The target is a protein from Alteromonadales annotated as dTDP-4-dehydrorhamnose 3,5-epimerase, and the sequence used here may represent just one domain of it. The site of interest combines helical segments with neighbouring loops, offering a mixture of hydrophobic, polar and charged groups.

Target sequence: MSNPIAAEGLHLLQELEAAMRSRGLWSQTPPGAEALSSQAPFACDTLTFEQWLQFIFVPKLTALIEANEPLPGAMKILPMAQQSWRDTPDTQRVERVLARFDALYEEA

The binder is a 116-residue nanobody, with three variable loops (CDR1, CDR2 and CDR3) on a supporting framework. Residues are numbered sequentially along each chain, without an antibody numbering scheme.

Starting nanobody: QVQLQESGGGLVQPGGSLRLSCAASGDISKFSNMGWYRQSPGKQRELVATILRGFGIFHVYSVKGRFTISRENAKNAWYLQMNSLKPEDTGVYYCHAESSSGTESWGQGTQVTVSS

Predicted structure:
């Protein structure tokens, strides 16, 4: 039996990567290992929002979906993007994908 | 519905520090996110920092390196340590939380004024 929320979540992750690549927000080189440490709040303080999306959000959500783990519930990622990209042009495609993430998990 | 109450606001000189506290009437371990927003005069309420359960902490760029959000589950509270305050940080600061089902709770707000 398919899980439509999990399937849509995986689809949105693919769309997020595509939108970020198209806008030039997807990095080919990861940040240093200390910046990615899950034990340090510094990871959130040393990463740009687009780095946080690529190196924290996407891998963690993908792992949860693939392991059939419960998702953490409602998220408000769109406000983070709107604040982070207030002065960054042409981010609307990425923001629309993030709005769909917010909507998907509020209904779960 | 969980009730939220901010404290710790006030008047401070540029370069100063304040620590805001948000006390919740219920168990904060059940929230999917908890955070701080601010509203400057004439502007919309804006996110400052948030804790996303399972994904970590996020601070907006304008406060990165100066503000730190933290939580104490045992006290049903979270905090915003604000250092190196600037006049542009002036505004009403609100704590916010959201349950996993999407139910939002907001505090009443606490004024922070950064002025010489």
């Amino acid at each position: 039996m398919s899980n439509p929320i999990a399937a849509e979540g995986l689809h949105l992750l693919q769309e997020l990567e595509a939108a970020m690549r198209s806008r030039g927000l997807w990095s080919q080189t990861p940040p240093g290992a200390e910046a990615l440490s899950s034990q340090a709040p510094f990871a959130c303080d040393t990463l740009t929002f687009e780095q946080w999306l690529q190196f924290i959000f996407v891998p963690k959500l993908t792992a949860l979906i693939e392991a059939n783990e419960p998702l953490p519930g409602a998220m408000k990622i769109l406000p983070m993007a709107q604040q982070s990209w207030r002065d960054t042009p042409d981010t609307q495609r990425v923001e629309r994908v993030l709005a769909r993430f917010d909507a998907l998990y509020e209904e779960a | 519905q969980v009730q939220l109450q901010e404290s710790g606001g006030g008047l401070v000189q540029p370069g100063g520090s304040l620590r805001l506290s948000c006390a919740a009437s219920g168990d904060i371990s059940k929230f999917s996110n908890m955070g701080w927003y601010r509203q400057s005069p004439g502007k919309q309420r804006e996110l400052v920092a948030t804790i996303l359960r399972g994904f970590g902490i996020f601070h907006v760029y304008s406060v990165k390196g100066r503000f730190t959000i933290s939580r104490e589950n045992a006290k049903n509270a979270w905090y915003l340590q604000m250092n190196s305050l600037k006049p542009e940080d002036t505004g009403v600061y609100y704590c916010h939380a959201e349950s996993s089902s999407g139910t939002e709770s907001w505090g009443q707000g606490t004024q922070v004024t950064v002025s010489s």

All structures and binding effects here are computed, not measured, and could be mistaken. In each round, a script mutates the current lead, and the variant takes over only if it is predicted to bind better. The starting nanobody is the first lead, although it cannot be placed reliably on the target.

## Round 1: G56S/S100K/S101T

The G56S/S100K/S101T variant's predicted grip on the target is looser than before. The mutations give the binder's Gly56 in CDR2 a small polar side chain, and add a positive charge and a branched residue to CDR3. Neither version has a trustworthy docking position, so contacts cannot explain the loss or assign it to one mutation. The starting design remains the current lead.

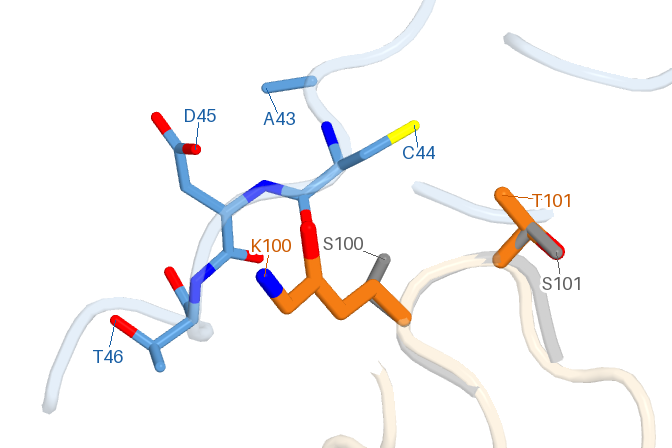
S100K and S101T near target Ala43, Cys44, Asp45 and Thr46, with the old binder laid onto the new pose, old side chains in gray, new ones in orange and target residues in blue. Only one of the repeated predictions is pictured each time, with dashes for its possible hydrogen bonds; the text follows the consensus of the predictions, so the two can differ.

## Round 2: S101N

The S101N variant is predicted to bind about as strongly as the current lead. Replacing the binder's Ser101 with asparagine keeps this CDR3 position polar while making it somewhat larger. The binder's placement stays uncertain, and the mutation is not kept.

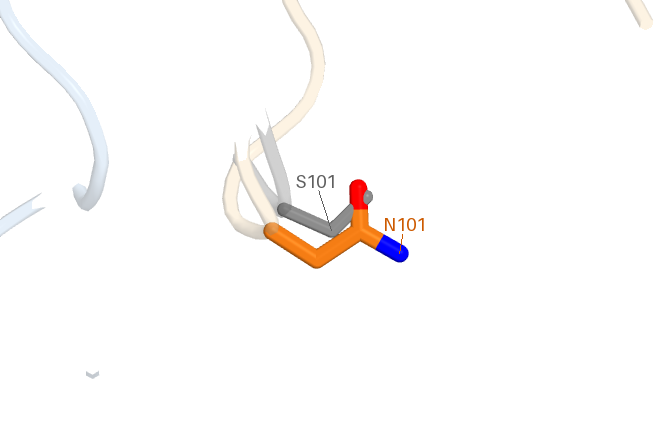
Close-up of S101N, with no target residue near enough to be drawn.

## Round 3: F58S/S100M/S101A

With F58S/S100M/S101A, the modelled binder grips the target less well. CDR2 loses the aromatic ring of Phe58, while two CDR3 serines become nonpolar. Giving up a large hydrophobic side chain could be costly, but with simultaneous changes and no dependable pose, that is only a guess. The current lead stays.

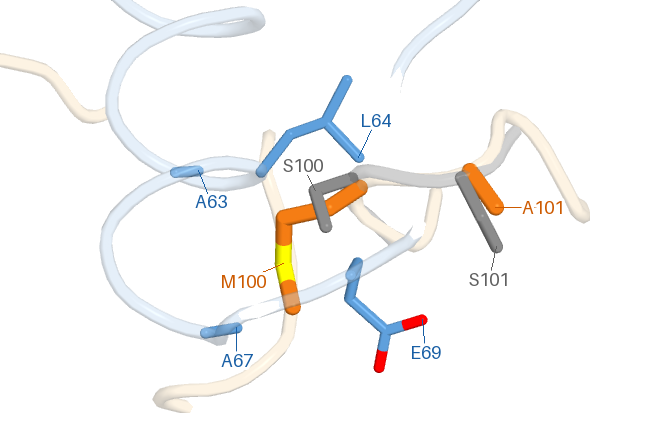
S100M and S101A near target Ala63, Leu64, Ala67 and Glu69, with the old binder laid onto the new pose.

## Round 4: G56N

Predicted affinity for the G56N variant goes down. This time the loss belongs to a single CDR2 position, although there are no reliable contacts to interpret. Both serine and asparagine at the binder's position 56 have now appeared in weaker predictions, so the loop may need glycine's flexibility or small size. Gly56 is retained.

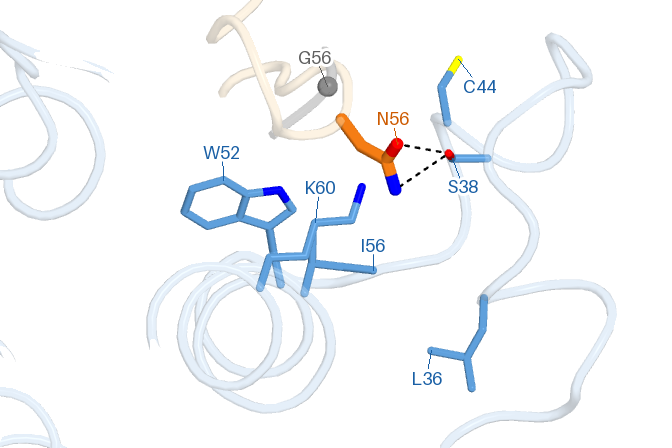
G56N with target Leu36, Ser38, Cys44, Trp52, Ile56 and Lys60.

## Round 5: L52V/F55Y/S100Q

On trying L52V/F55Y/S100Q, modelled binding drops. In the binder's CDR2, Leu52 is shortened and the ring of Phe55 gains a hydroxyl, while Ser100 in CDR3 becomes a longer polar residue. The arrangement of the complex is still unresolved, leaving the cause open. None of these mutations is carried forward.

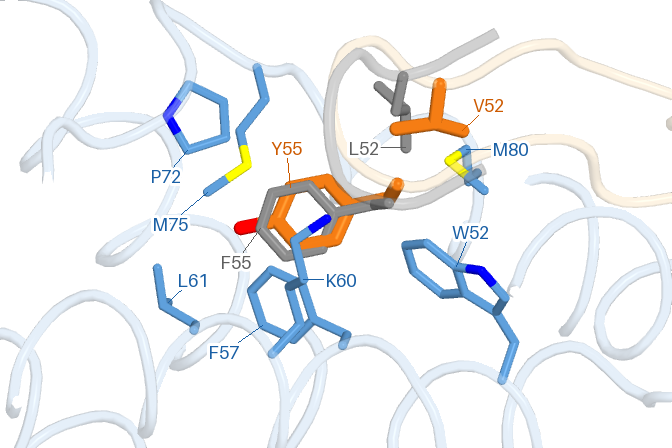
F55Y and L52V with target Trp52, Phe57, Lys60, Leu61, Pro72, Met75 and Met80.

## Round 6: S100G

The S100G variant's predicted grip is no tighter or looser than before. The binder can now be placed, with Gly100 in CDR3 just grazing the target's loop residues Gly73 and Ala74. Removing the side chain may let the loops approach each other, but such faint contact brings no evident benefit. The starting design keeps the lead.

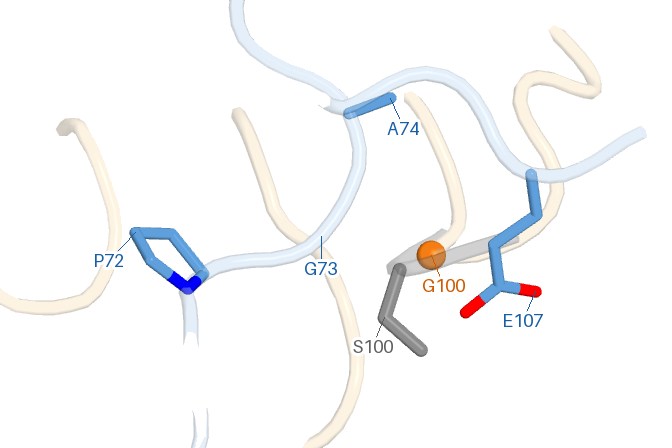
S100G with target Pro72, Gly73, Ala74 and Glu107.

## Round 7: N33H/G54V/F55H

The N33H/G54V/F55H variant is expected to bind less strongly than the current lead. Histidines replace the binder's Asn33 in CDR1 and Phe55 in CDR2, and a branched valine replaces the flexible Gly54. These changes alter both hydrogen bonding options and loop freedom, but no credible pose shows which matters. The variant is dropped.

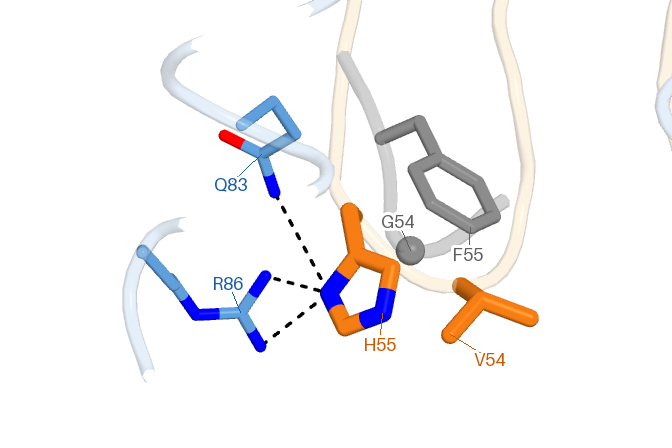
F55H and G54V near target Gln83 and Arg86, with the old binder laid onto the new pose.

## Round 8: L52V

With L52V alone, the binder is predicted to grip the target about as well as before. Its placement remains uncertain, but the comparison is useful. Since a smaller hydrophobic residue is tolerated at this CDR2 position, the loss in round 5 probably involves F55Y, S100Q or the combination. The current lead keeps Leu52.

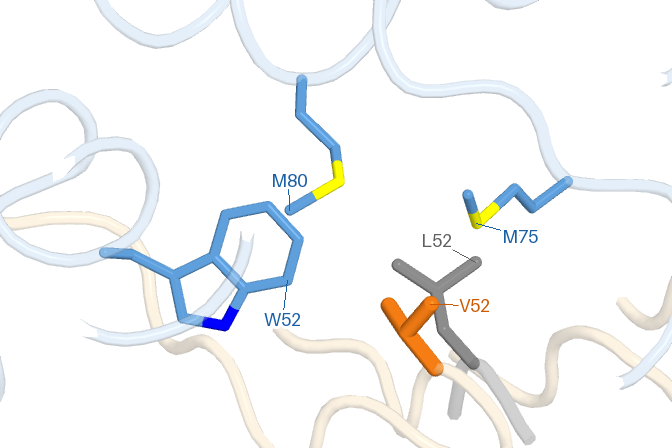
L52V with target Trp52, Met75 and Met80.

## Round 9: F55S

Predicted affinity for the F55S variant falls. A large hydrophobic ring in CDR2 becomes a small polar group, again without a settled pose. Tyrosine, histidine and serine are all more polar than phenylalanine, and each has appeared at the binder's position 55 in a weaker prediction. This suggests a preference for a nonpolar residue, though only serine has been tested alone. The mutation is discarded.

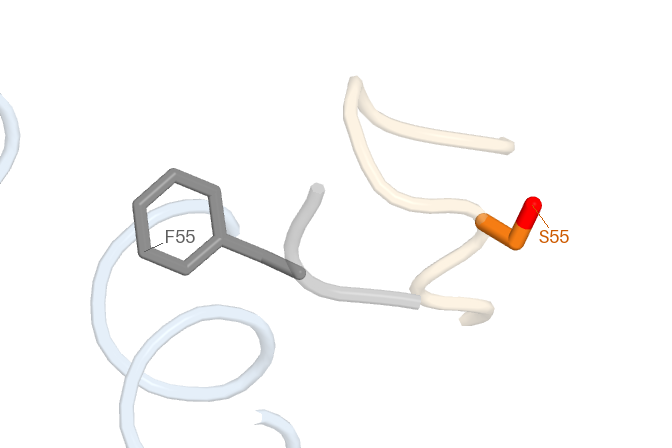
F55S with the old binder laid onto the new pose and no target residue within drawing range.

## Round 10: H59R

When H59R is tried, modelled binding holds steady. Arginine gives this CDR2 position a longer reach and a positive charge, but the binder still has no well-defined position from which to judge a charge pairing. His59 stays in the current lead.

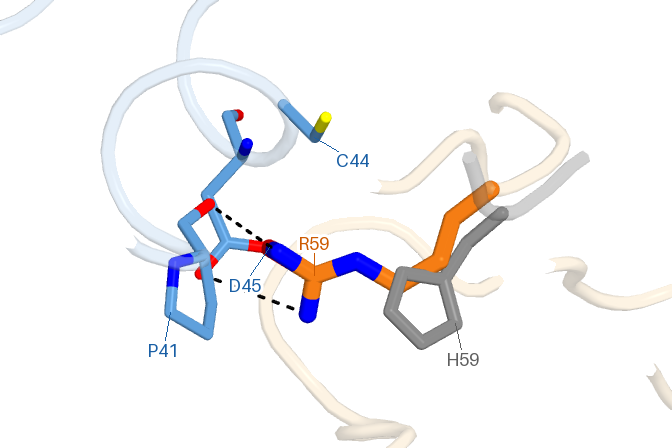
H59R with target Pro41, Cys44 and Asp45.

## Round 11: E98V

The E98V variant's predicted grip is tighter than before. The binder also goes from an uncertain placement to a defined one, with Val98 in CDR3 resting against the target's Lys76.

Glutamate might seem the more natural partner for lysine. However, lysine has a long hydrocarbon stem that can support a nonpolar neighbour, and a glutamate is costly to shield from water unless its charge is well compensated. Valine may benefit on both grounds, although there is no reliable earlier pose to confirm it. E98V becomes the current lead.

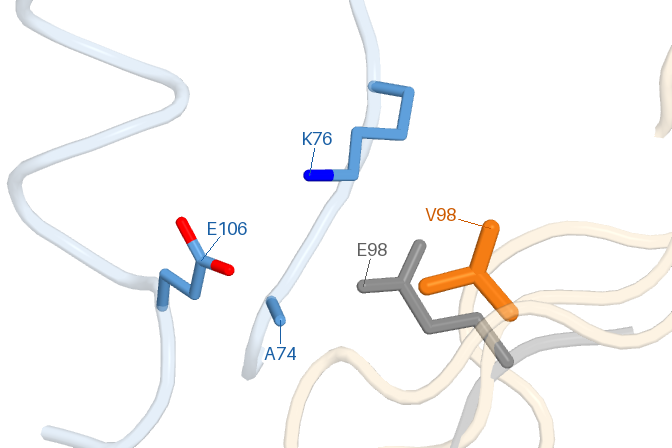
E98V with target Ala74, Lys76 and Glu106.

## Round 12: F55V

Adding F55V gives a variant predicted to bind more strongly than the current lead. The binder's Phe55 in CDR2 lies against target Trp52, Phe57, Lys60, Leu61, Pro72 and Met75, a largely hydrophobic patch. The smaller valine keeps only the contacts with Trp52, Phe57 and Pro72.

Other parts of the interface adjust. The backbone of binder Ile57 gains a hydrogen bond to target Trp52, and binder His59 meets target Asp45. Binder Asn33 moves its hydrogen bond from the backbone of target Lys76 to that of Met75.

A plausible reading is that valine lets the loop seat better while preserving the nonpolar character that serine lacks. A side chain that touches more residues is not necessarily the better fit. The current lead now carries F55V/E98V.

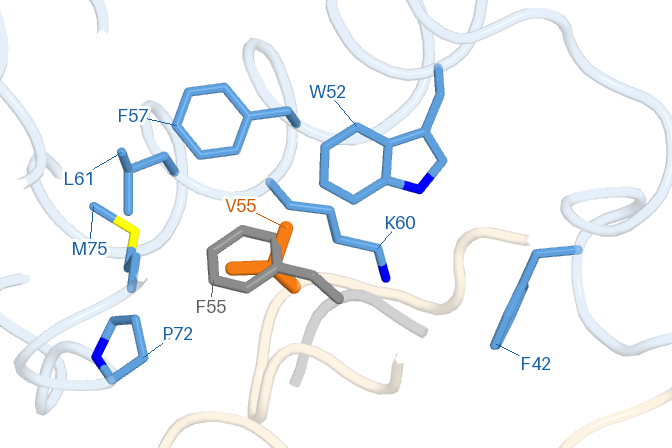
F55V with target Phe42, Trp52, Phe57, Lys60, Leu61, Pro72 and Met75.

## Round 13: G54F

With G54F, the modelled binder grips the target about as well as before. Its Gly54 in CDR2 only brushes target Lys60 and Leu64, whereas the new ring lies against the loop residues Pro70 and Leu71. Binder Ser32 also gains contact with target Gly73, but binder Arg53 loses its hydrogen bond to the backbone of target Pro72. The gains and the loss may offset each other. The current lead is unchanged.

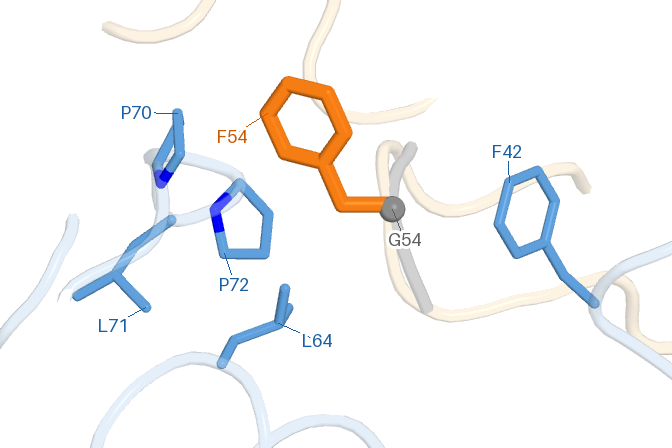
G54F with target Phe42, Leu64, Pro70, Leu71 and Pro72.

## Round 14: L52F/G54F/V55F

Predicted affinity for the L52F/G54F/V55F variant stays about the same. At the binder's position 52, leucine's contacts with target Phe57 and Met75 give way to ring contacts with Trp52 and Met80. Phe54 presses against target Lys60, Leu64 and Pro72. The restored Phe55 regains its broad hydrophobic footprint, and its backbone hydrogen bonds to target Trp52.

Binder Val98 also reaches target Ala74. However, binder Arg53 loses its bond to the backbone of target Pro72, and the backbone of binder Ile57 loses its bond to target Trp52. Filling CDR2 with rings appears to rearrange the interface without improving its overall fit, and the variant is set aside.

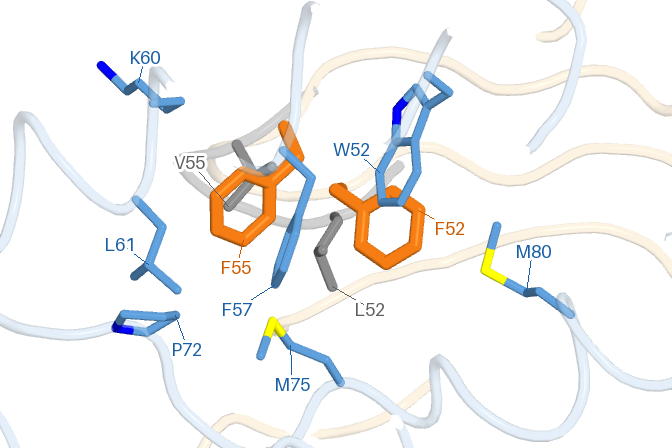
V55F and L52F with target Trp52, Phe57, Lys60, Leu61, Pro72, Met75 and Met80.

## Round 15: R53K

On trying R53K, computed binding holds level. The binder's Arg53 in CDR2 lies against target Pro72 and hydrogen bonds to its backbone, while lysine keeps the charge but makes only glancing contact. Meanwhile, binder Ser32 meets target Gly73, and binder Leu52 reaches target Ile77 and Met80. The arginine's hydrogen bond therefore seems dispensable, perhaps because nearby contacts compensate. The current lead retains Arg53.

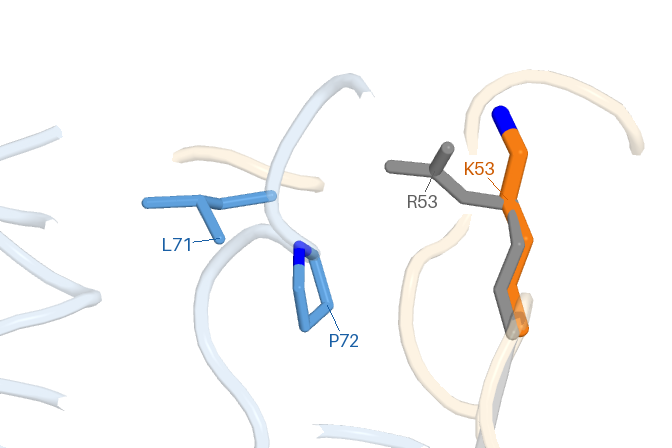
R53K with target Leu71 and Pro72.

## Round 16: L52I/G54F/S100R

The L52I/G54F/S100R variant's predicted grip is far tighter than before. In CDR2, Ile52 keeps leucine's contact with target Met75, gives up Phe57, and adds Trp52 and Ile77. Binder Phe54 replaces glycine's faint contacts with a broad fit against target Leu64, Pro70, Leu71 and Pro72.

In CDR3, Arg100 preserves serine's backbone-to-backbone hydrogen bond with target Ala74 and adds a bond to the backbone of target Glu106. The backbone of binder Ser101 now hydrogen bonds to target Tyr105, and binder Ser32 meets target Gly73. The gain comes despite losing a salt bridge between binder Glu46 and target Arg86, as well as binder Arg53's bond to the backbone of target Pro72.

G54F alone makes little difference in round 13, so the improvement presumably needs L52I, S100R or cooperation among the mutations. Better hydrophobic fit in CDR2 and extra anchoring by CDR3 are both plausible, but their shares cannot be separated. All three mutations are kept.

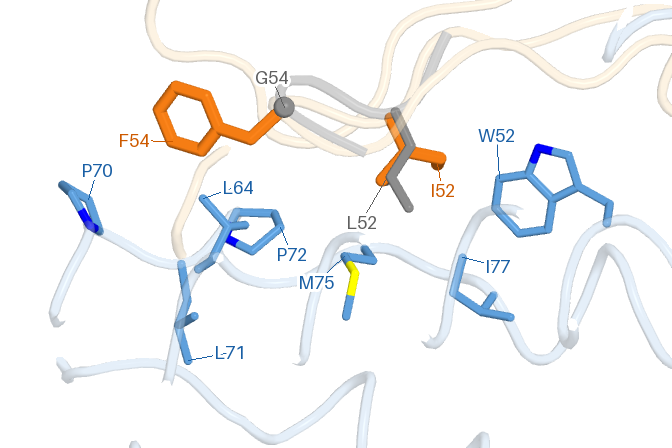
L52I and G54F with target Trp52, Leu64, Pro70, Leu71, Pro72, Met75 and Ile77.

## What the target wants from a binder

The best design overall is L52I/G54F/F55V/E98V/S100R. It is predicted to bind far better than the starting nanobody, and its interface is modelled with confidence.

Final nanobody: QVQLQESGGGLVQPGGSLRLSCAASGDISKFSNMGWYRQSPGKQRELVATIIRFVGIFHVYSVKGRFTISRENAKNAWYLQMNSLKPEDTGVYYCHAVSRSGTESWGQGTQVTVSS

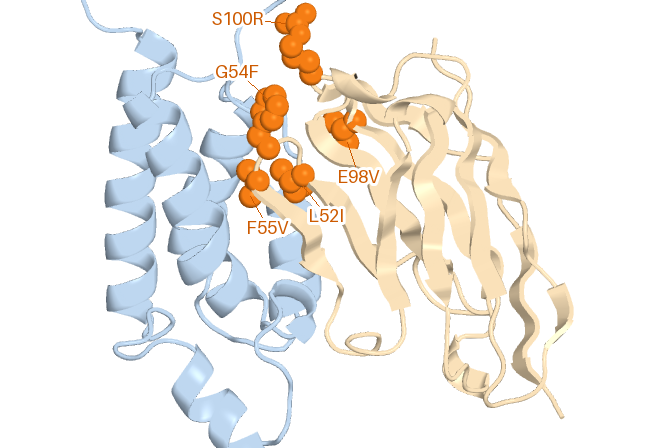
The whole final complex, with the target in pale blue, the binder in pale orange and the side chains that differ from the start as orange spheres.

The predictions favor a hydrophobic CDR2 with well-matched side chain sizes. Binder Ile52 and Val55 supply branched aliphatic groups around target Trp52, Phe57, Met75 and Ile77. Binder Phe54 covers target Leu64 and the loop from Pro70 to Pro72, though it brings no gain alone. Binder Phe58 lies against target Phe49, Trp52 and Met80, with binder Leu47 and Thr50 also meeting Met80. At the edge, binder His59 touches target Asp45, and framework Lys64 runs along target Asp45 to Leu47.

Around this core, the predictions favor a nonpolar valine at binder position 98, against target Lys76, and polar groups that can reach the target's backbone. Binder Ser32 and Asn33 bond to the backbones of target Ala74 and Met75, while binder Arg100, introduced as part of a combination, links Ala74 with the backbone of Glu106.

The predictions argue against glutamate at binder position 98, polar residues at 55 and replacing Gly56, although the last two lessons come from designs with uncertain poses. They also show no benefit from making positions 52, 54 and 55 all aromatic. What they favor is compact hydrophobic residues at 52 and 55, with the larger rings at 54 and 58.